Interviewer: The target is a bacterial DUF2442 domain-containing protein: MVEVNKAKYLGDYVINLSFNNGRSGNVNLEESLFNDKRAAFAVLRDKSEFSKFKVEHSTLVWGDEFELAAEYLFFLAFKDDPELQDQFKAWGYVA

The starting nanobody, numbered sequentially along its chain, is: EVQLVESGGGTVQPGGSLRLSCEVSGTSVNFNYMGWDRQAPGKQRELVATISIGDAKKYADSVKGRFAISRDKDKNTVYLEMNNLKPEDTAVYYCDVGFHWKIRSGDSRSWGQGTQVTVSS

Backbone model:
């Protein structure tokens, strides 16, 4: 089971994530965040608010309101890694 | 906020084809799970097809080989191509979205009002 161990803000909407399998990688969340027009997300488009994420229960969260799951984050960080494509297929992320 | 509007339903003879469309606003079909469900009168709602952000497609056994899900990123629209239709495909078809960005106080899914598909001779 993939879990987020640590998260480090790199500026803008980019976060470096360390996972329990020893891998680390960057995710850029700008496009997904700005393309989600649910009103609650307006606060996270402010970079000072976006930078207030933390790791809780092996997931990435903002306050008690917003979260992204570890498997989704792992996919975003490593989606082009040829060694991981079978795992992503098993998770149902890729064909 | 998020709105899904299904269209393309209608009445068709067995063996016929239809293409359903789902126009999405308020979120992106590129960053979420998208899918189609259906509900026939007196039956439970059932999953028909899904497409993941990495284009993994899954189908119910009853439609595999006959239906095809796809999306148009530029139009923010999801499609269901239905071929070789059978009377048992008669149902209201619903487009849905499963959000990867979760709001704990909100729903993790949304769906539209549905479009009727009727297959009869």
């Amino acid at each position: 089971m993939v879990e987020v161990n640590k998260a480090k803000y790199l500026g803008d909407y980019v976060i470096n994530l360390s996972f329990n399998n020893g891998r680390s990688g960057n995710v850029n969340l700008e496009e997904s965040l700005f393309n989600d027009k649910r009103a609650a997300f307006a606060v996270l488009r402010d970079k000072s608010e976006f930078s207030k994420f933390k790791v809780e229960h092996s997931t990435l969260v903002w306050g008690d309101e917003f979260e992204l799951a570890a498997e989704y984050l792992f996919f975003l960080a490593f989606k082009d890694d040829p060694e991981l494509q079978d795992q992503f297929k098993a998770w149902g992320y890729v064909a | 906020e998020v709105q899904l509007v299904e269209s393309g339903g209608g009445t068709v003879q067995p063996g016929g084809s239809l293409r359903l469309s789902c126009e999405v606003s308020g979120t992106s079909v590129n960053f979420n799970y998208m899918g189609w469900d259906r509900q026939a009168p007196g039956k439970q709602r059932e999953l028909v097809a899904t497409i993941s952000i990495g284009d993994a497609k899954k189908y119910a056994d009853s439609v595999k080989g006959r239906f095809a899900i796809s999306r148009d990123k530029d139009k923010n629209t999801v499609y269901l191509e239905m071929n070789n239709l059978k009377p048992e495909d008669t149902a209201v078809y619903y487009c849905d979205v499963g959000f990867h960005w979760k709001i704990r106080s909100g729903d993790s899914r949304s769906w539209g009002q549905g479009t009727q598909v009727t297959v009869s001779s």

Designer: All structures and binding outcomes here are computational estimates, and none has been measured.

Interviewer: What do the binder substitutions G54F in CDR2 and R104L in CDR3 do?

Designer: They come out far behind in the prediction. Originally, G54 makes a backbone hydrogen bond with target Y93, while R104 makes one with target E65 and a salt bridge with E67. The variant cannot be placed reliably, so the cause is unclear.

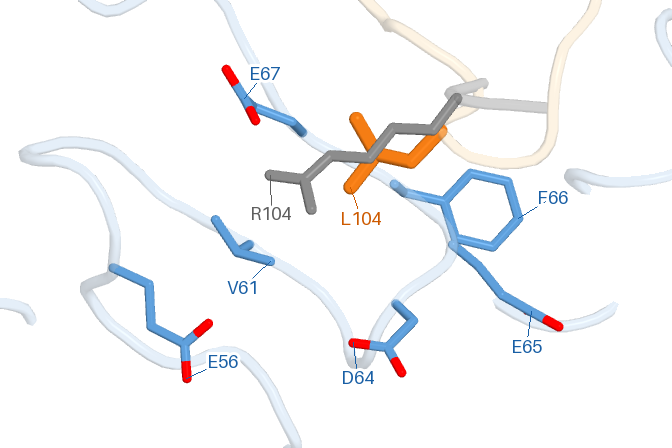
Binder R104L near target D64, E65 and E67, with the old side chain gray, the new one orange and target residues blue. Only one of the repeated predictions is pictured each time, with dashes for its possible hydrogen bonds; the discussion ignores those that don't recur across predictions.

Interviewer: What about A56G with H100N?

Designer: This is a better predicted binder and becomes the running best. A56 rested against target V94, whereas glycine bonds to the Y93 backbone, a bond that binder G54 loses in this model. N100 keeps histidine's contact with target Y72 and adds a backbone bond with A69. Binder K58 also reaches the backbone of target W91. Smaller residues may let the main chains approach, though neither substitution is isolated.

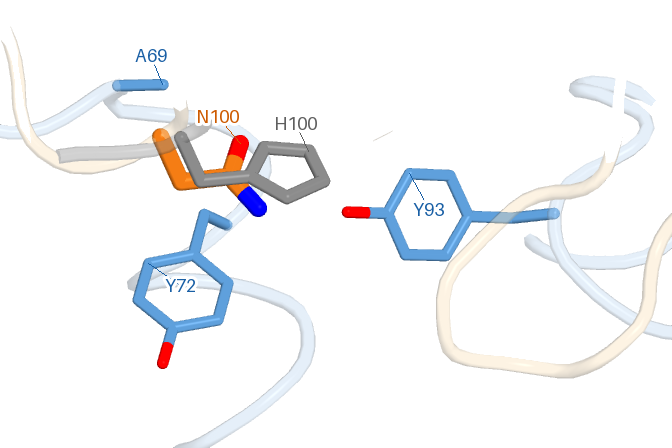
Binder H100N with target A69, Y72 and Y93.

Interviewer: And G26K in CDR1, together with R104H?

Designer: The pair underperforms badly in silico. G26 and R104 made backbone bonds with target K37 and E65, respectively. No dependable pose emerges, but lysine may be unwelcome beside the target's positive K37 and R38.

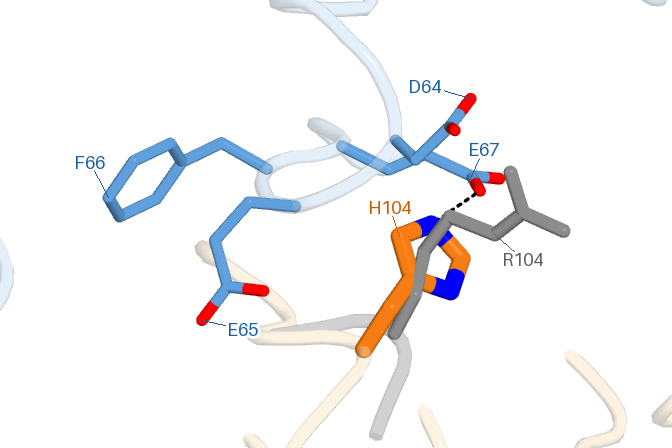
Binder R104H with target D64 through E67.

Interviewer: How do T27S, Y33L and G56H fare?

Designer: They are predicted to be very damaging. T27 only grazed target N35 and D36, and Y33 grazed target Y93. G56 bonded to that tyrosine's backbone, an approach histidine might obstruct, but the new pose is too uncertain to tell.

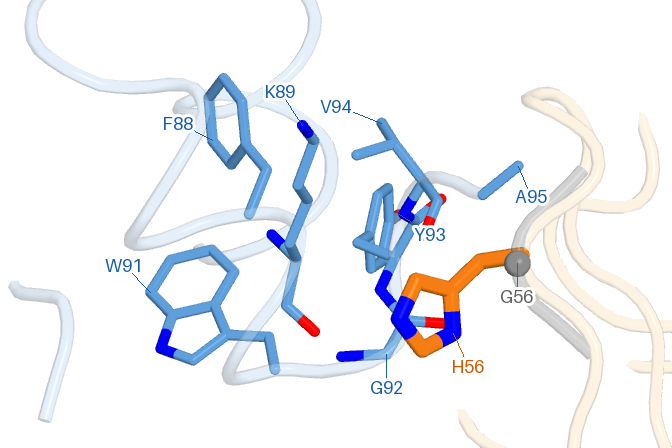
Binder G56H, laid onto the earlier pose, near target G92, Y93 and V94.

Interviewer: What happens with Y33N and K102R?

Designer: They come out ahead in the prediction, and both are carried forward. Position 33 still only brushes target Y93. R102 keeps the backbone bond with target E67, while its packing shifts from E67 to A69. Binder R104 gains a salt bridge with target E56 and packing against F66 and E67, so CDR3 may sit better along this acidic stretch.

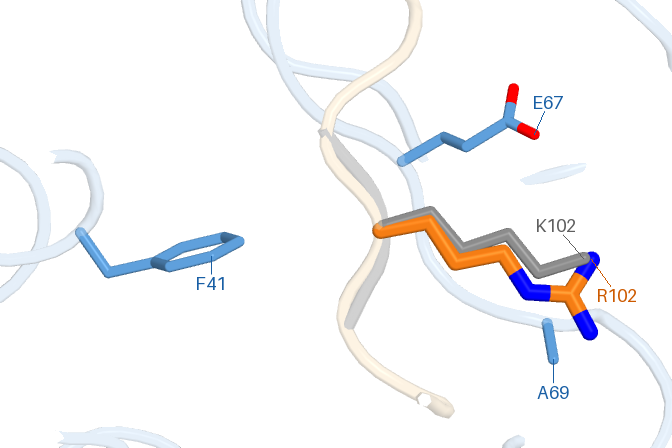
Binder K102R with target F41, E67 and A69.

Interviewer: What about G54F with K58N?

Designer: That gives a much poorer predicted binder. In the running best, G54 again bonds to the backbone of target Y93. Phenylalanine instead lies against target F75, Y93 and V94, apparently displacing binder I53 from F75 and Y93. N58 loses lysine's bond to target W91 and only skims G92.

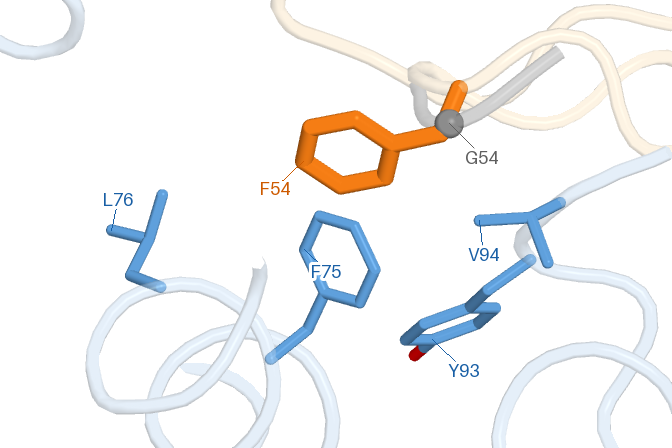
Binder G54F with target F75, Y93 and V94.

Interviewer: Suppose G54F comes with D55G and R104L?

Designer: The variant falls far behind in the prediction. F54 again takes over I53's contacts with target F75 and Y93, while position 55 stays peripheral. L104 keeps the backbone bond with target E65 but gives up the salt bridges to E56 and E67 and a hydrogen bond to H57.

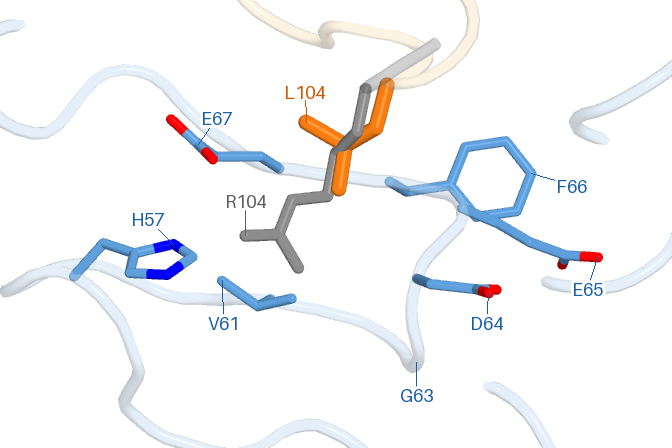
Binder R104L with target H57, E65 and E67.

Interviewer: And just G54F and R104L on this running best?

Designer: They also underperform heavily in silico, so the drop does not require D55G. Binder R102 picks up the salt bridge with target E67 that position 104 loses, but I53 is still parted from target F75 and Y93. The added aromatic ring seems to compete with existing packing.

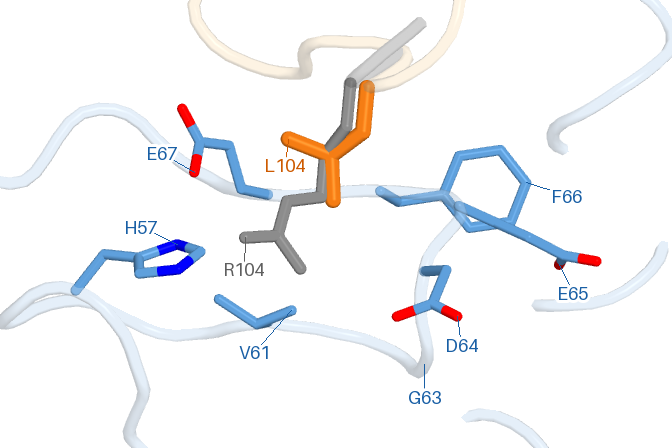
Binder R104L beside target D64 through E67.

Interviewer: What about D55G with R104L?

Designer: This too is predicted to be very damaging. Position 55 hardly meets target Y93 and A95 either way. L104 makes the same trade as before, while binder W101 loses packing against target S32, and R102 against target A69. Another glycine may loosen CDR2 too much, but the contacts don't settle it.

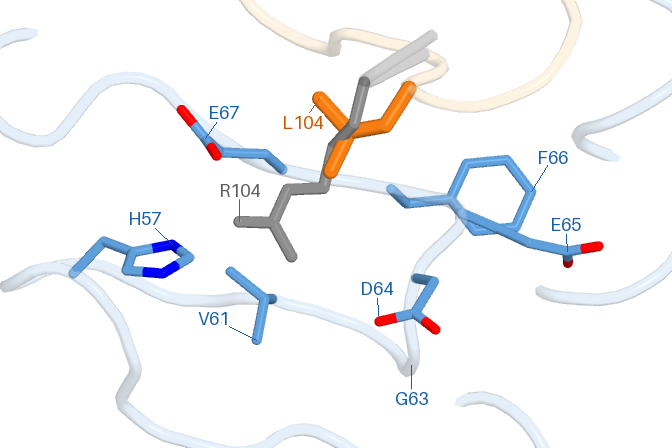
Binder R104L near target V61, E65 and F66.

Interviewer: How does the trial of I53A, G54F and D55G go?

Designer: It lands far behind in the prediction. F54 occupies the target patch that I53 covered, Y72, F75 and Y93, leaving A53 without a lasting contact and G55 still marginal. The bonds from position 54 to target Y93 and from K58 to target W91 vanish. Trimming its neighbour does not rescue phenylalanine here.

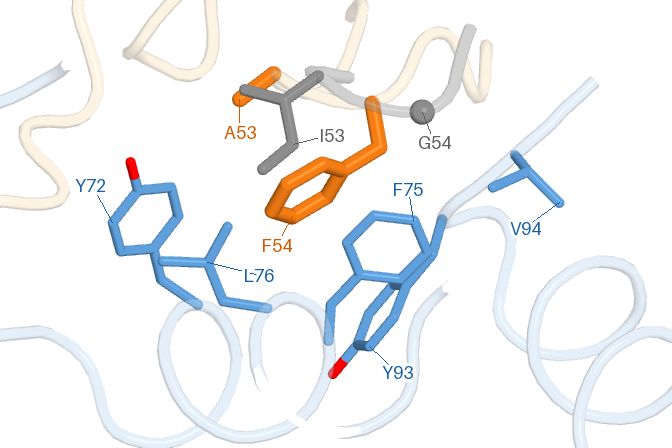
Binder G54F and I53A with target Y72, F75 and Y93.

Interviewer: What do K58N and R104L do together?

Designer: They are predicted to be tolerated, about level with the running best, which stays. The hydrogen bond from position 58 moves from the backbone of target W91 to G92. L104 lies along target D64 through E67, and binder R102 takes over the E67 salt bridge. Leucine can therefore be accommodated, which casts suspicion on its earlier partners, G54F and D55G.

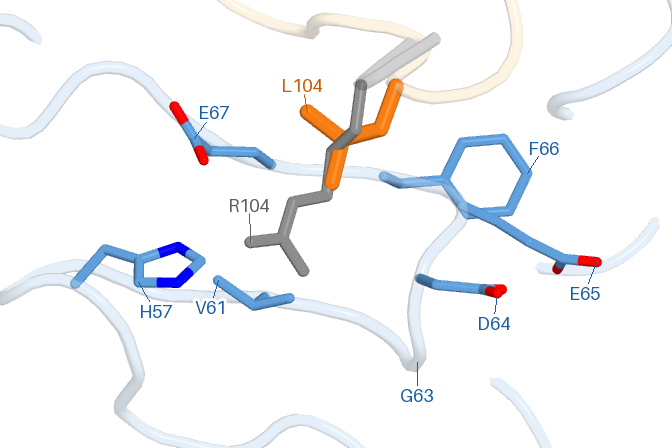
Binder R104L with target H57, D64 and E67.

Interviewer: And I53A, K58N and R104L?

Designer: This combination outperforms the running best in silico, and all three are kept. Only I53A separates it from the previous trial, so alanine makes the difference in this setting. It retains contact with target Y72 but drops F75 and Y93, while N58 and L104 behave as before. Elsewhere, binder T27 gains a hydrogen bond to target D36, and I103 meets target R38. The smaller side chain may let the other loops settle closer.

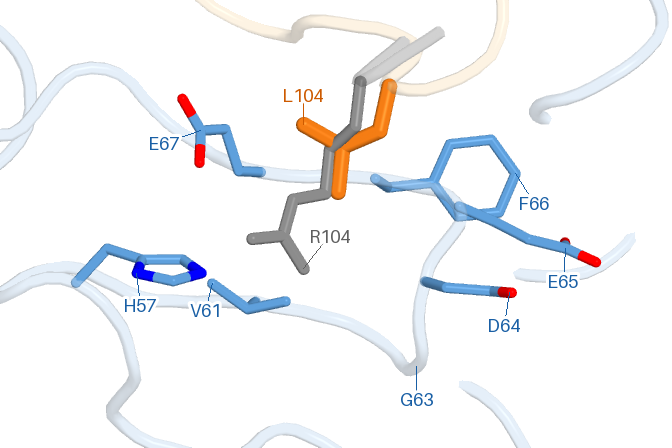
Binder R104L alongside target E65, F66 and E67.

Interviewer: What comes of G56R with R102Q?

Designer: A far poorer predicted binder, with no trustworthy pose. Arginine may crowd the spot where G56 bonded to target Y93, and neutral glutamine cannot replace R102's salt bridge with target E67.

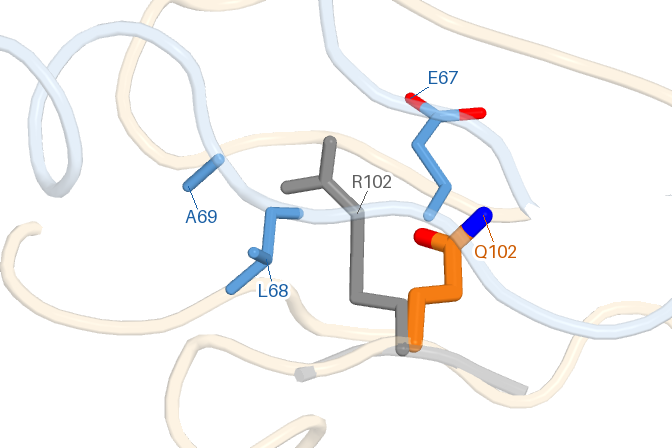
Binder R102Q with target E67, L68 and A69.

Interviewer: How about G26S, G54A and D55A?

Designer: These are predicted to be severely damaging. G26 bonded to the backbones of target K37 and R38, while G54 and D55 lay lightly near target Y93 and V94. The variant has no clear placement, but either glycine might allow a backbone shape that even a small side chain disfavors.

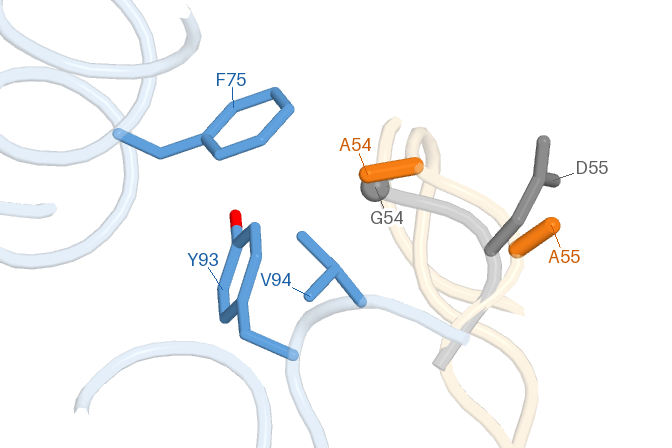
Binder G54A and D55A, laid onto the earlier pose, near target F75, Y93 and V94.

Interviewer: And G26A with N58S?

Designer: The prediction puts them far behind, without a reliable pose. Alanine may disturb G26's close approach to target K37 and R38, or serine may be too short to keep N58's bond to target G92.

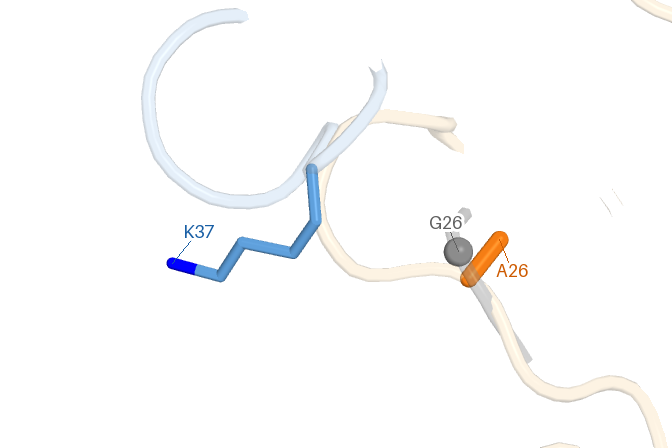
Binder G26A, laid onto the earlier pose, beside target K37.

Interviewer: What do S52Y and D107Y do?

Designer: They underperform by a wide margin in silico. S52 hydrogen-bonded to the backbone of target Y93. Tyrosine rests against target G92 and Y93 but loses that bond, probably because its hydroxyl sits too far out. Position 107 has no consistent contact either way, making S52Y the likelier cause.

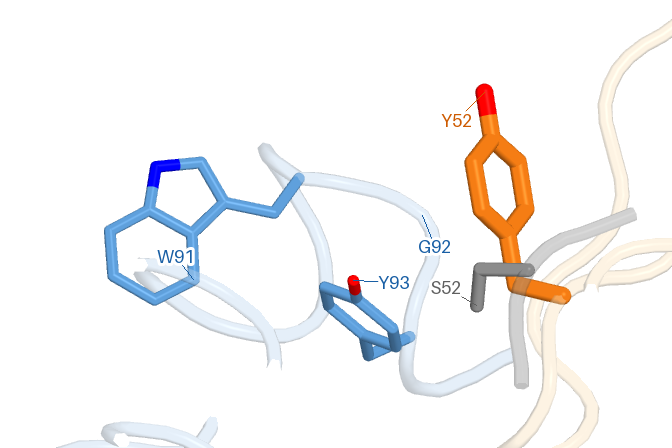
Binder S52Y with target W91, G92 and Y93.

Interviewer: What if S52Y comes with F31V and R102H?

Designer: That is a much poorer predicted binder, and its contacts are uncertain. Besides endangering serine's bond, it shrinks the side chain that covered target E31, S32 and N35, and offers target E67 a short, mostly neutral histidine. Any of these could contribute.

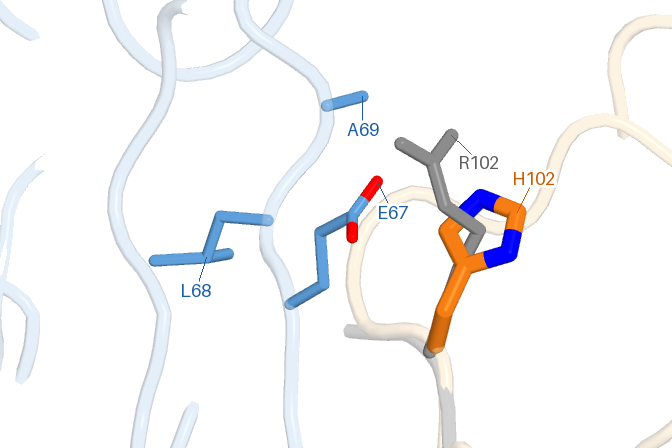
Binder R102H with target E67, L68 and A69.

Interviewer: How do G26L, G54R and F99L fare?

Designer: They come out far behind in the prediction. Bulky residues replace the glycines beside target K37 and Y93, and the F99 ring that lay against target R38 is gone. Crowding is plausible, though there is no convincing pose to show it.

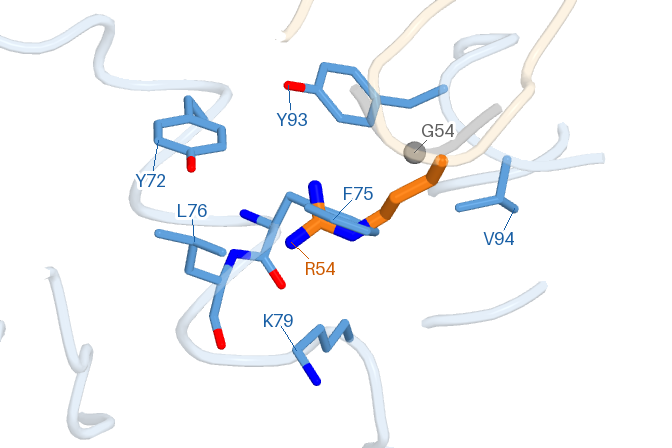
Binder G54R, laid onto the earlier pose, near target F75, K79 and Y93.

Interviewer: And F99W, N100I and R102I?

Designer: The set underperforms in silico. W99 still meets target R38, and both isoleucines keep their backbone bonds, to target A69 and E67. However, packing against A69 and the E67 salt bridge disappear, as do CDR1's bonds to target D36 and R38. Branched, nonpolar side chains may suit this partly charged edge less well.

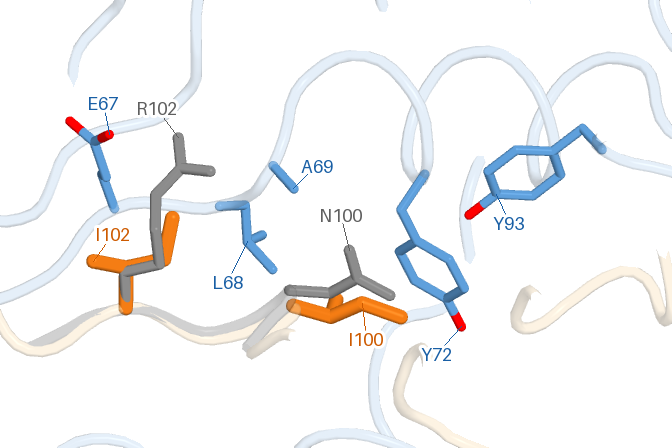
Binder R102I and N100I with target E67, A69 and Y72.

Interviewer: Which design is best overall?

Designer: The one carrying Y33N, I53A, A56G, K58N, H100N, K102R and R104L, a far better predicted binder than the start, with a confidently modelled interface: EVQLVESGGGTVQPGGSLRLSCEVSGTSVNFNNMGWDRQAPGKQRELVATISAGDGKNYADSVKGRFAISRDKDKNTVYLEMNNLKPEDTAVYYCDVGFNWRILSGDSRSWGQGTQVTVSS

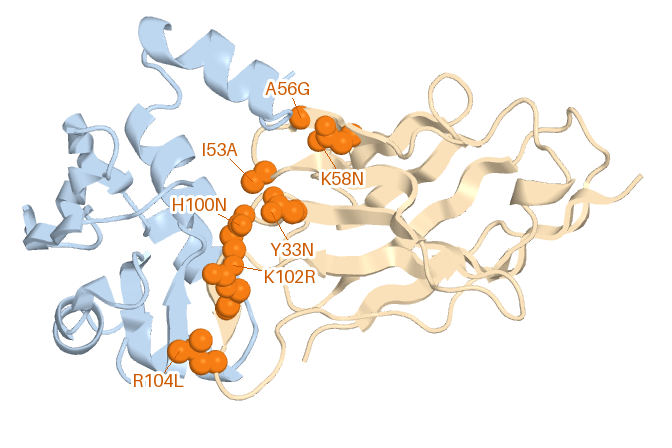
The whole final complex, target pale blue and binder pale orange, with side chains that differ from the start as orange spheres.

Interviewer: What does this target want from a binder?

Designer: The predictions favor a CDR3 that combines a hydrophobic anchor with backbone pairing. Binder W101 nestles among target L29, L33, F41, L44, W62 and L68, and I103 meets target F41 and F66, although neither binder position was varied. N100, R102 and L104 bond to the backbones of target A69, E67 and E65, respectively. The favored side chains are small and polar at 100 and positive at 102, with leucine acceptable at 104 when R102 can pair with target E67.

In CDR2, they favor small residues around target Y72, G92 and Y93: serine at 52, alanine at 53 and glycine at 54 and 56, with D55 retained and a hydrogen-bond donor at 58. Elsewhere, they favor keeping G26 against target K37 and R38, F31 on the target helix around S32, and F99 against target R38.

They disfavor replacing the binder's glycines at 26, 54 and 56, putting tyrosine at 52 or removing the charge at 102. Those substitutions always came with others, so each warning is an inference from a recurring pattern.